Editing a nanobody against a PadR domain protein

Our target is the transcription regulator PadR N-terminal domain-containing protein from unclassified Candidatus Heimdallarchaeota.

Here is its sequence: MYKDKKYKPVDRLWKKLRLDNLWMWILKLLMEENKYAYELRQEIKERFKFEPATVTSYAVLYRLERQGYVSEASRSKTPNRKYYEITDLGKEAFELAKKVLNGTMTELLETTE

And here is the starting nanobody, numbered sequentially along the chain: QVQLQESGGGLVQAGGSLRLSCAASGNTSNRIFQGWYRQAPGKERELVAGIPIDGSTEYADSVKGRFTISRDNAKNTVYLQMNSLKPEDTAVYYCAVLTFDEKPNDDPNLYWGQGTQVTVSS

Modelled complex:
Amino acid sequence: MYKDKKYKPVDRLWKKLRLDNLWMWILKLLMEENKYAYELRQEIKERFKFEPATVTSYAVLYRLERQGYVSEASRSKTPNRKYYEITDLGKEAFELAKKVLNGTMTELLETTE
Amino acid sequence: QVQLQESGGGLVQAGGSLRLSCAASGNTSNRIFQGWYRQAPGKERELVAGIPIDGSTEYADSVKGRFTISRDNAKNTVYLQMNSLKPEDTAVYYCAVLTFDEKPNDDPNLYWGQGTQVTVSS
Repeated sequence: MYKDKKYKPVDRLWKKLRLDNLWMWILKLLMEENKYAYELRQEIKERFKFEPATVTSYAVLYRLERQGYVSEASRSKTPNRKYYEITDLGKEAFELAKKVLNGTMTELLETTE
Repeated sequence: QVQLQESGGGLVQAGGSLRLSCAASGNTSNRIFQGWYRQAPGKERELVAGIPIDGSTEYADSVKGRFTISRDNAKNTVYLQMNSLKPEDTAVYYCAVLTFDEKPNDDPNLYWGQGTQVTVSS
């Protein structure tokens, strides 16, 4: 989509912001609704146009849960599926991530005389 | 640190059934995801069925309703029950285990078995 092999550093930036920071995209979706791993991957593919691998998605979800940013939801719509819920700590982390990205753009656009 | 041994492959006629087993040994704690992949000649390896630590299951669309993944934690073994087999299911089937290492290492630890051949004749 926004992958252009001619500009390898830009392609790497695109991947780093998405695949290597998949946690931000997962938290964004969980802010909207509790979801299980398959739903998260499908919605990322459809809305954000990149496709996380199954193994990568489970590794990221496991780490998010272990660190307290998400938890198992108390209610499940589908039997034998683990629904994830964002925690208050996860909401705080997502807000801080947005500030980091905005600050980065502000600094990159700065000029000095 | 994790060793995987597949078994149960072989030659079967279309419509038949096979049960694959994947026995794990070594450090089998902290398994986040276990699954079965397959690779046909000239094609890329693809996920067939997965079972994460929480017990939910995932299947490739091409095998839904025909294949069932399960595990026996006491035996450290994951199974793939394959029913209503088709010639298109012919491939080498690989067991995979994703572990989390408690060391401060960001790289995932993904282990593969040696593979077991499944051949479905028409």

All structures and binding changes here come from a computational model judging predicted interfaces, and none is measured.

We begin in the binder's CDR2 with Pro52→Trp, which is predicted to reduce affinity. The proline rests against target Tyr58. The tryptophan variant cannot be placed reliably, so crowding by the large ring is only a guess. The starting design remains the parent, the best design so far, from which the next variant is made.

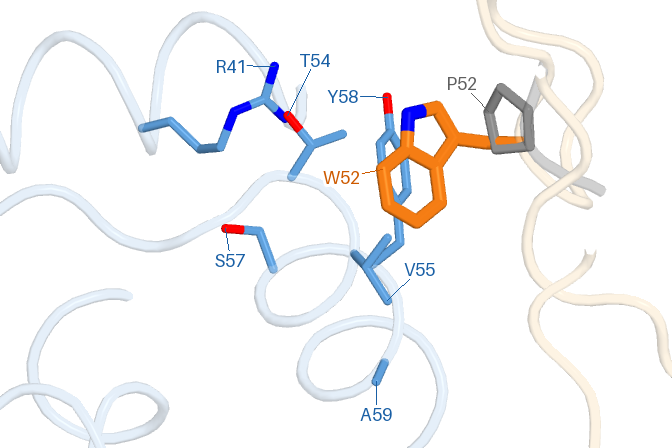
Pro52→Trp is laid onto the parent's pose near target Thr54 and Tyr58, with the old side chain gray, the new one orange and target residues blue. Throughout, dashed lines are the polar contacts of just the one model drawn; only those that persist from model to model count as bonds in the text.

Per the model, Leu98→Phe in CDR3 probably impairs recognition of the target. Leucine meets two small hydrophobic helix residues, target Val55 and Ala59. A rigid ring may fit them less well, though the variant's pose is uncertain. Leucine stays.

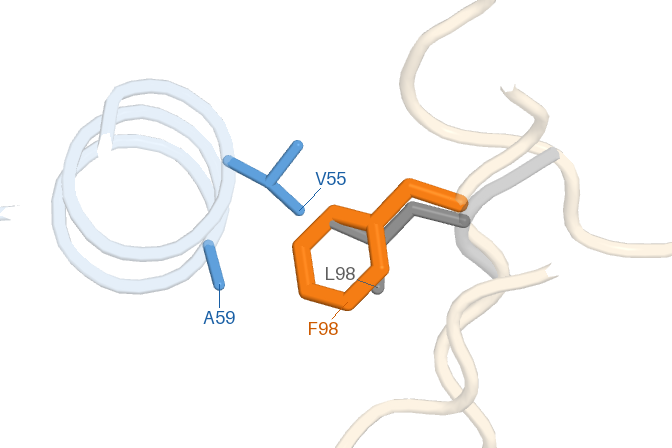
Leu98→Phe is shown with target Val55 and Ala59.

With Asp106→Asn, also in CDR3, predicted binding stays about where it is. The aspartate has no consistent partner on the target, and its neutral counterpart yields no dependable structure to interpret. The parent is unchanged.

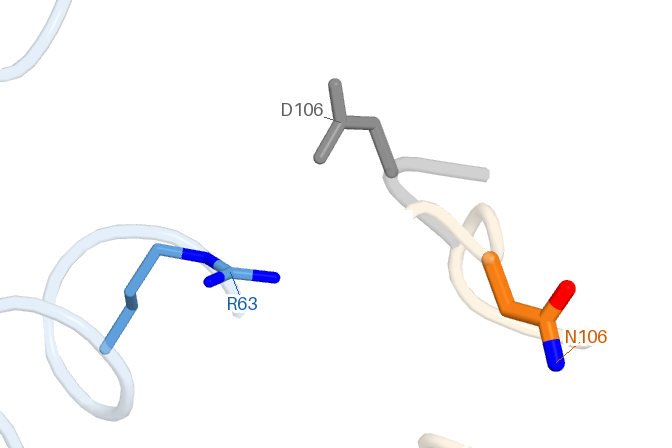
Asp106→Asn is laid onto the parent's pose near target Arg63.

Should the binder carry Ile53→Tyr in CDR2, its affinity is expected to rise. Isoleucine makes no lasting contact, whereas tyrosine lies against target Tyr58 and Tyr62 and hydrogen bonds to target Glu65 and Tyr84. A ring tipped with a hydroxyl seems well suited to this aromatic patch and its polar neighbours. Elsewhere, the backbone of binder Asp106 gains a hydrogen bond to target Arg63, while binder Phe33 loses its packing against target Tyr58. This variant becomes the parent.

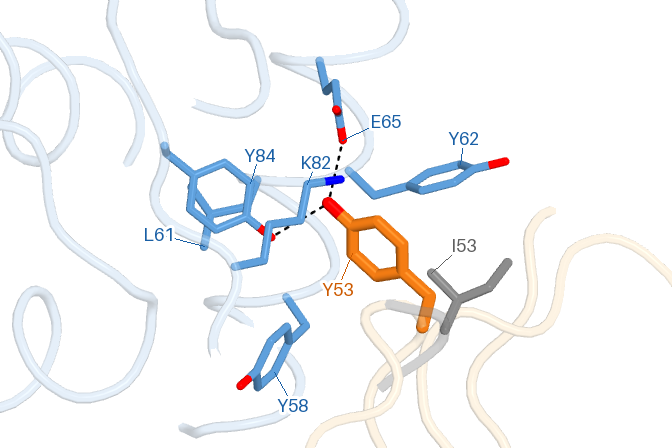
Ile53→Tyr is shown among target Tyr58, Tyr62, Glu65 and Tyr84.

As I read the prediction, Ser56→Glu in CDR2 is a loss for binding. Serine only grazes target Tyr58 and Arg81. You might expect glutamate to pair with that arginine, but there is no trustworthy pose to tell us what it does in this parent. The variant is set aside.

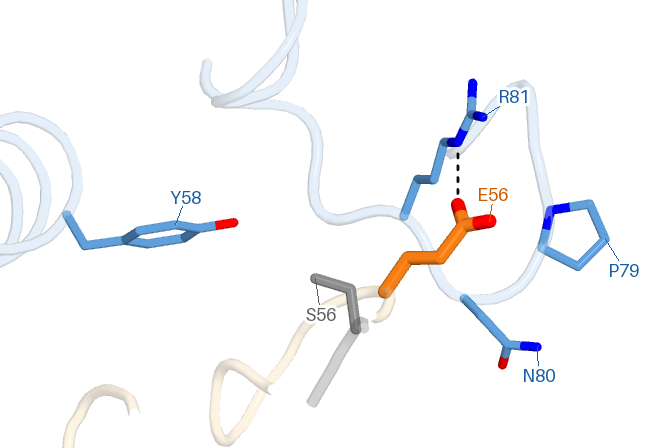
Ser56→Glu appears with target Tyr58, Pro79, Asn80 and Arg81.

Pro108→Phe in CDR3 is computed to enhance affinity. Proline touches only target Ala59, while phenylalanine also reaches target Tyr62 and Arg63. Binder Glu102 now leans on target Arg66 as well, although binder Asp107 gives up a salt bridge to target Arg63. Covering more of the helix apparently outweighs that loss, and we carry Phe108 forward.

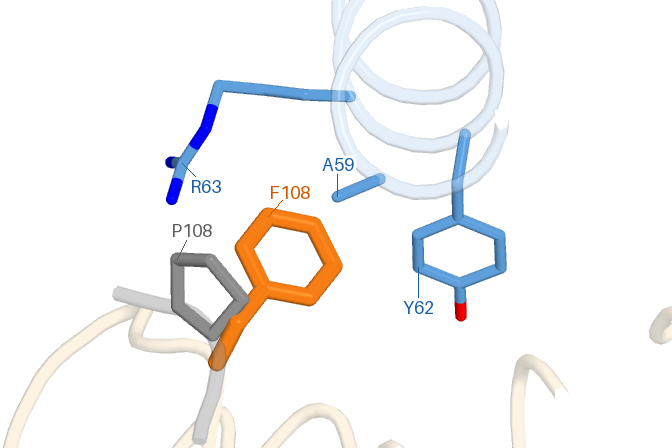
Pro108→Phe is shown beside target Ala59, Tyr62 and Arg63.

According to the model, Ile32→Phe in CDR1 probably impairs recognition severely. Isoleucine nestles against target Tyr58 and Tyr62. The space may be too tight for a ring, but with no reliable placement for the variant, that remains an inference. We keep the parent.

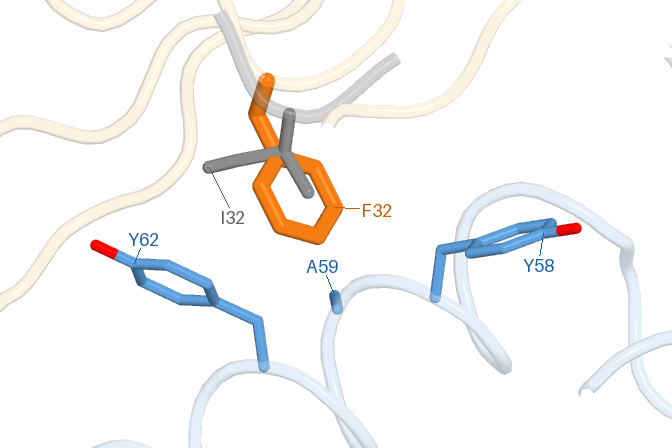
Ile32→Phe appears with target Tyr58, Ala59 and Tyr62.

What happens to predicted binding with Glu58→Asp in the binder's CDR2 is that it goes down. Glutamate forms a salt bridge with target Arg41, and it both packs against and hydrogen bonds to target Tyr58. Aspartate, one carbon shorter, keeps only the salt bridge. Charge alone seems insufficient without the reach to engage the tyrosine, and the edit is dropped.

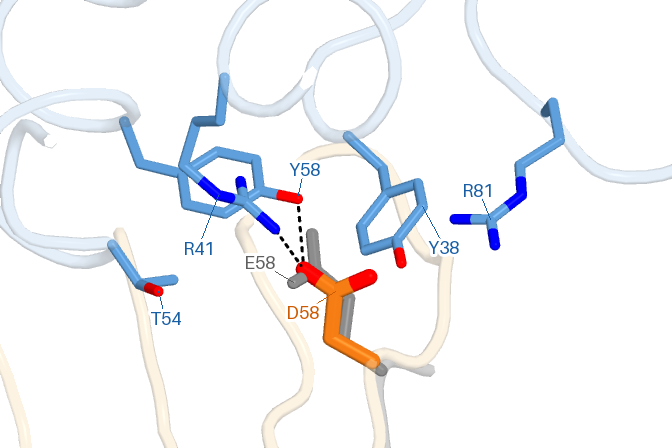
Binder Glu58→Asp is shown with target Arg41, Thr54 and Tyr58.

Should the binder carry Tyr53→Phe/Phe100→Trp/Glu102→Asp, its modelled affinity will fall. In CDR2, Phe53 still meets target Tyr58 and Tyr62 but has no hydroxyl for the bonds to target Glu65 and Tyr84. In CDR3, Trp100 adds target Arg63 to the existing contacts with Tyr62 and Arg66, and Asp102 keeps the salt bridge to target Arg66 but loses the packing. Binder Phe108 also slips off target Tyr62. I suspect the missing hydrogen bonds, but this variant cannot separate the three edits. None is kept.

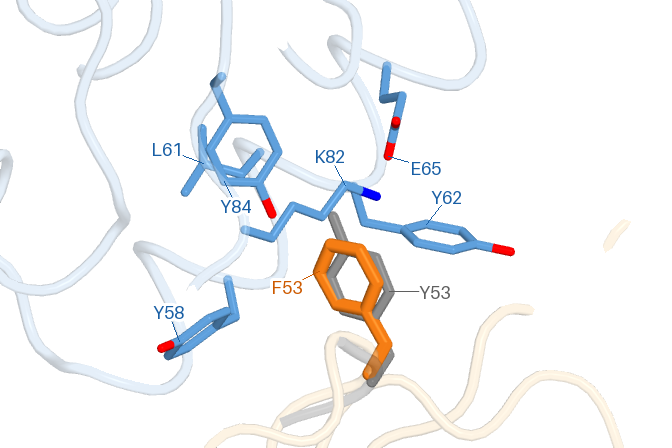
Tyr53→Phe appears among target Tyr58, Tyr62, Glu65 and Tyr84.

The way I see it, Leu110→Val in CDR3 is a predicted loss for binding. Neither side chain holds a steady contact with the target, and the only addition is binder Glu58 meeting target Thr54. The contacts do not explain this result. Leucine stays.

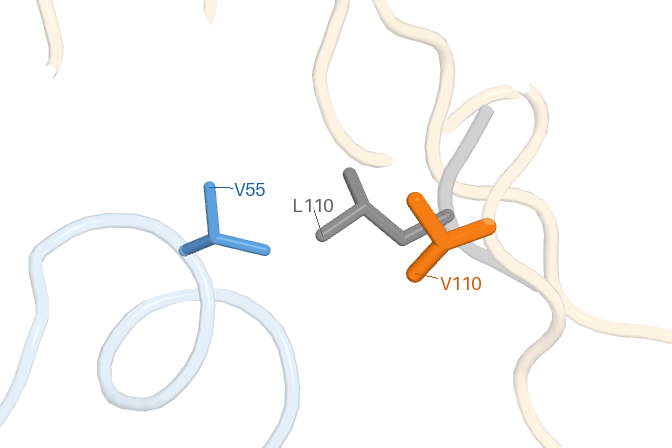
Leu110→Val is shown with target Val55.

The computed verdict on Ile32→Val is that it enhances affinity. The smaller side chain keeps target Tyr62 and lets go of target Tyr58, while binder Glu58 picks up target Thr54. Trimming one carbon may help the neighbouring residues settle, though the contacts offer no clear cause. Val32 joins the parent.

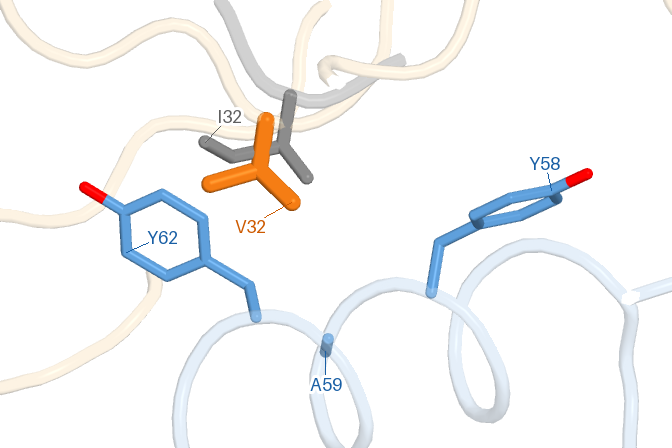
Ile32→Val is shown beside target Tyr58, Ala59 and Tyr62.

Per the model, Glu58→His in the binder probably weakens recognition. Histidine preserves the packing with target Thr54 and Tyr58 and the hydrogen bond to that tyrosine, but forfeits the salt bridge to target Arg41. Binder Asp54 and Ser56 gain hydrogen bonds to target Tyr58, while binder Phe33 loses contact with it and binder Tyr53 loses its bond to target Glu65. In this setting the gains apparently fail to cover the losses, so the parent stands.

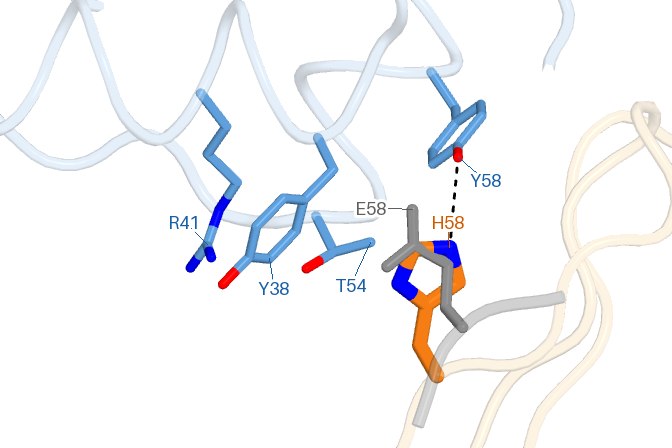
Binder Glu58→His appears with target Tyr38, Arg41, Thr54 and Tyr58.

With Pro52→Gly/Ser56→Glu/Glu58→His, all in CDR2, predicted binding goes up sharply. Gly52 merely brushes target Tyr58, where proline packs against it. But Glu56, replacing a nearly idle serine, lies against target Tyr36 and Tyr38 and forms a salt bridge with target Arg81. His58 again gives up target Arg41, yet now adds target Ala37 and Tyr38 to its contacts with Thr54 and Tyr58. Binder Val32 and Asp54 gain contacts with target Tyr58, and binder Tyr53 gains packing against target Tyr84.

Notice that Ser56→Glu and Glu58→His each lower predicted binding when made alone. Swapping rigid proline for flexible glycine may let the loop bring both into place, although no variant tests glycine by itself. The credit belongs to the combination, which becomes the parent.

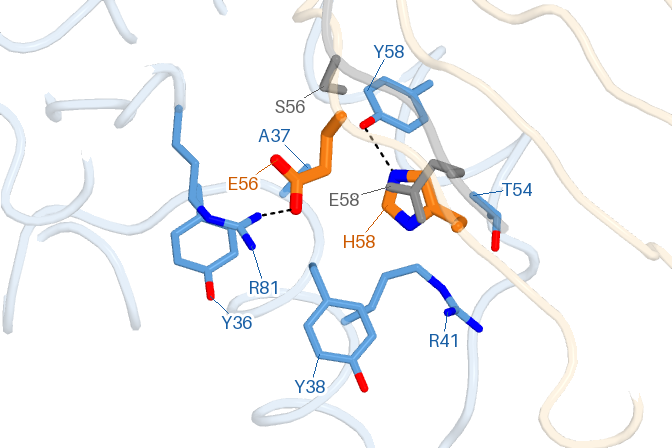
Binder Glu58→His and Ser56→Glu are shown with target Tyr36, Ala37, Tyr38, Tyr58 and Arg81.

Give the binder Asn30→Ser/Val32→Ile/Tyr53→Ile, and its affinity is expected to fall. In CDR1 little changes: position 30 skims target Tyr62 either way, and position 32 keeps both target tyrosines. Binder Ile53, however, holds only target Tyr62, abandoning Tyr58, Glu65 and Tyr84. Binder Leu47 and Asp54 also lose contacts, though Glu56 gains one. The loss of Tyr53 looks the likeliest cause, in keeping with its earlier benefit as a single edit. We keep the parent.

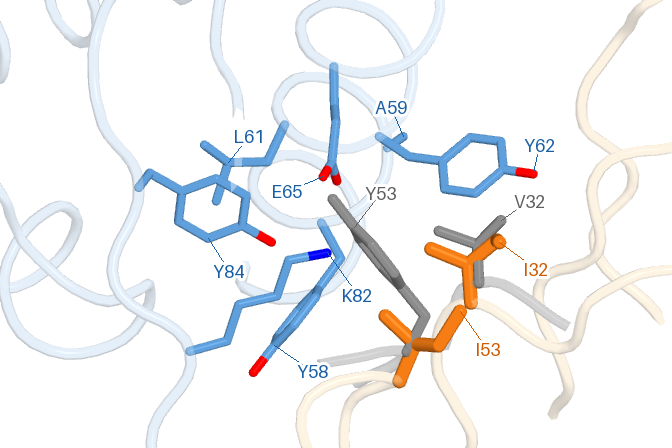
Tyr53→Ile and Val32→Ile appear with target Tyr58, Tyr62, Glu65 and Tyr84.

I read Arg31→Ile in CDR1 as a non-event for predicted binding. Neither residue engages the target consistently, which may be why losing the charge matters so little. Arginine stays.

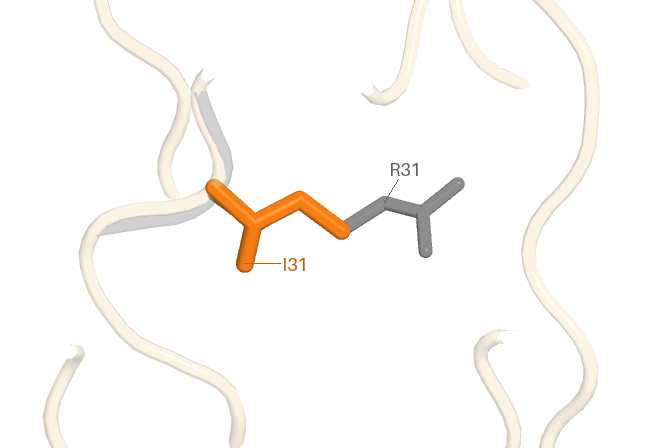
Arg31→Ile is shown with no target residue close enough to draw.

Val32→Tyr is predicted to reduce affinity greatly. The tyrosine keeps target Tyr62 but loses target Tyr58. Binder Tyr53 also stops packing against target Tyr62 and Tyr84, and Leu47 in the binder's framework leaves target Thr54. As with phenylalanine here, a bulky ring appears to disturb the surrounding fit. Valine stays.

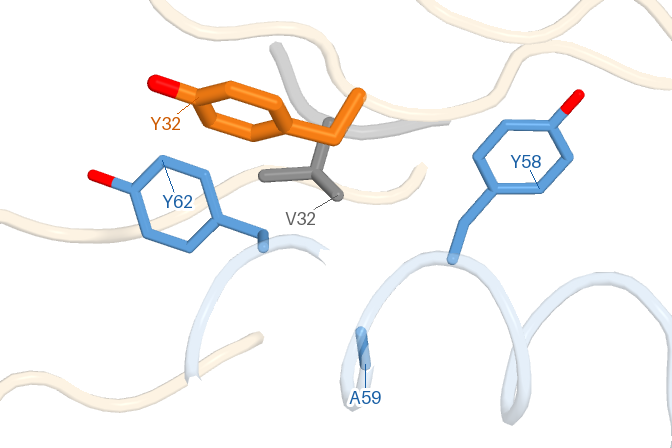
Val32→Tyr is shown with target Tyr58, Ala59 and Tyr62.

In the model, Leu110→Trp probably impairs recognition. Tryptophan turns a glancing contact with target Val55 into full packing, and binder Tyr53 and Glu56 each gain an interaction. Yet binder Leu47 loses target Thr54, and target Tyr84 loses its packing with binder Tyr53 and its hydrogen bond to binder Asp54. The local gain may come at the expense of the wider fit, and leucine is retained.

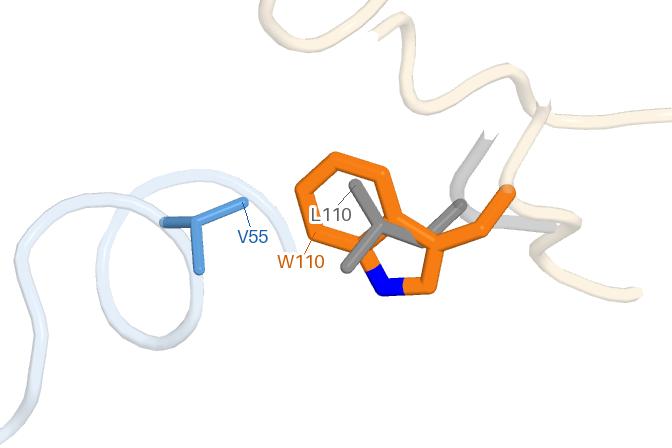
Leu110→Trp appears beside target Val55.

What happens to computed binding with Asp106→Gln is that it roughly stays put. The backbone hydrogen bond to target Arg63 gives way to faint contacts with target Arg63 and Arg66, and binder Glu102 stops packing against the latter. These interactions seem to count for little, and the parent is unchanged.

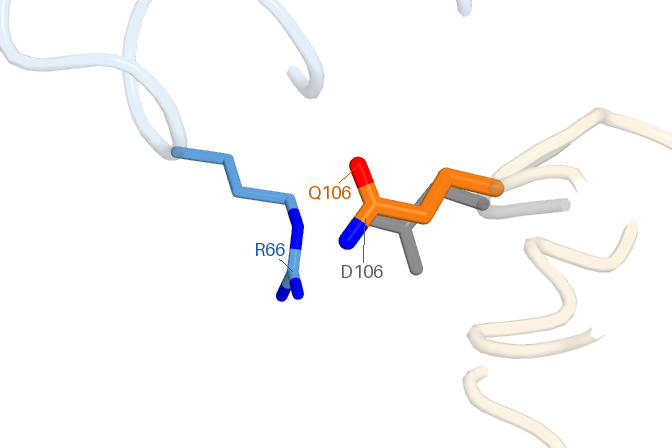
Asp106→Gln is shown near target Arg66.

Should the binder carry Glu102→Asp, its predicted affinity will hold about steady. The shorter acid loses its packing against target Arg66 but keeps the salt bridge, so either length seems adequate. This also suggests that the earlier decline with Tyr53→Phe/Phe100→Trp/Glu102→Asp owes more to the other two edits. Glutamate stays.

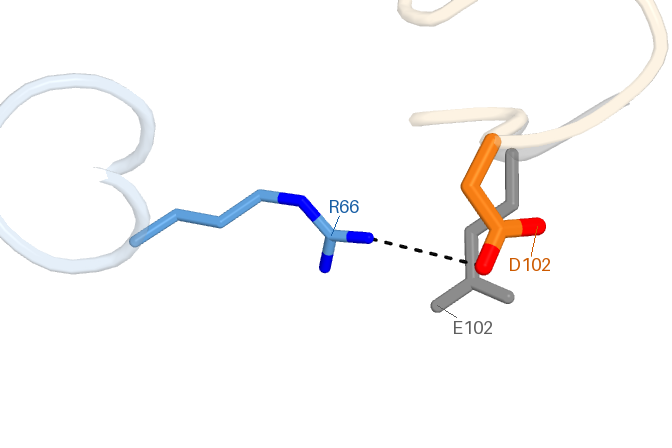
Glu102→Asp appears beside target Arg66.

The best design overall therefore carries Ile32→Val/Pro52→Gly/Ile53→Tyr/Ser56→Glu/Glu58→His/Pro108→Phe. It is predicted to bind far better than the starting nanobody, and its interface is modelled with confidence.

Here is its sequence: QVQLQESGGGLVQAGGSLRLSCAASGNTSNRVFQGWYRQAPGKERELVAGIGYDGETHYADSVKGRFTISRDNAKNTVYLQMNSLKPEDTAVYYCAVLTFDEKPNDDFNLYWGQGTQVTVSS

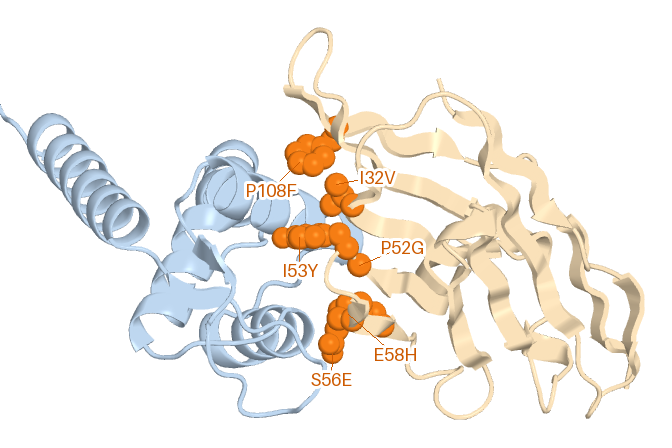
The whole final complex is shown with the target pale blue, the binder pale orange and the side chains that differ from the start as orange spheres.

So what does this target want? The predictions favor a binder that surrounds target Tyr58 and Tyr62. At binder position 53 they favor tyrosine, whose ring meets both while its hydroxyl reaches target Glu65 and Tyr84. At binder position 32 they favor a small branched residue, valine, and at 108 a phenylalanine spanning target Ala59, Tyr62 and Arg63. Binder Phe33, Leu47, Leu98 and Phe100 complete the hydrophobic cover, Asp54 hydrogen bonds to target Tyr58 and Tyr84, and either acid at 102 pairs with target Arg66. In CDR2, the predictions favor Gly52, Glu56 and His58 as a set, extending the interface to target Tyr36, Ala37, Tyr38 and Arg81.

Above all, the predictions argue against aromatic rings at binder position 32. They also disfavor tryptophan at 52, phenylalanine at 98, aspartate at 58, and replacing Leu110 with either valine or tryptophan. And they warn against introducing Glu56 or His58 singly, since here those side chains are favored only together and alongside Gly52.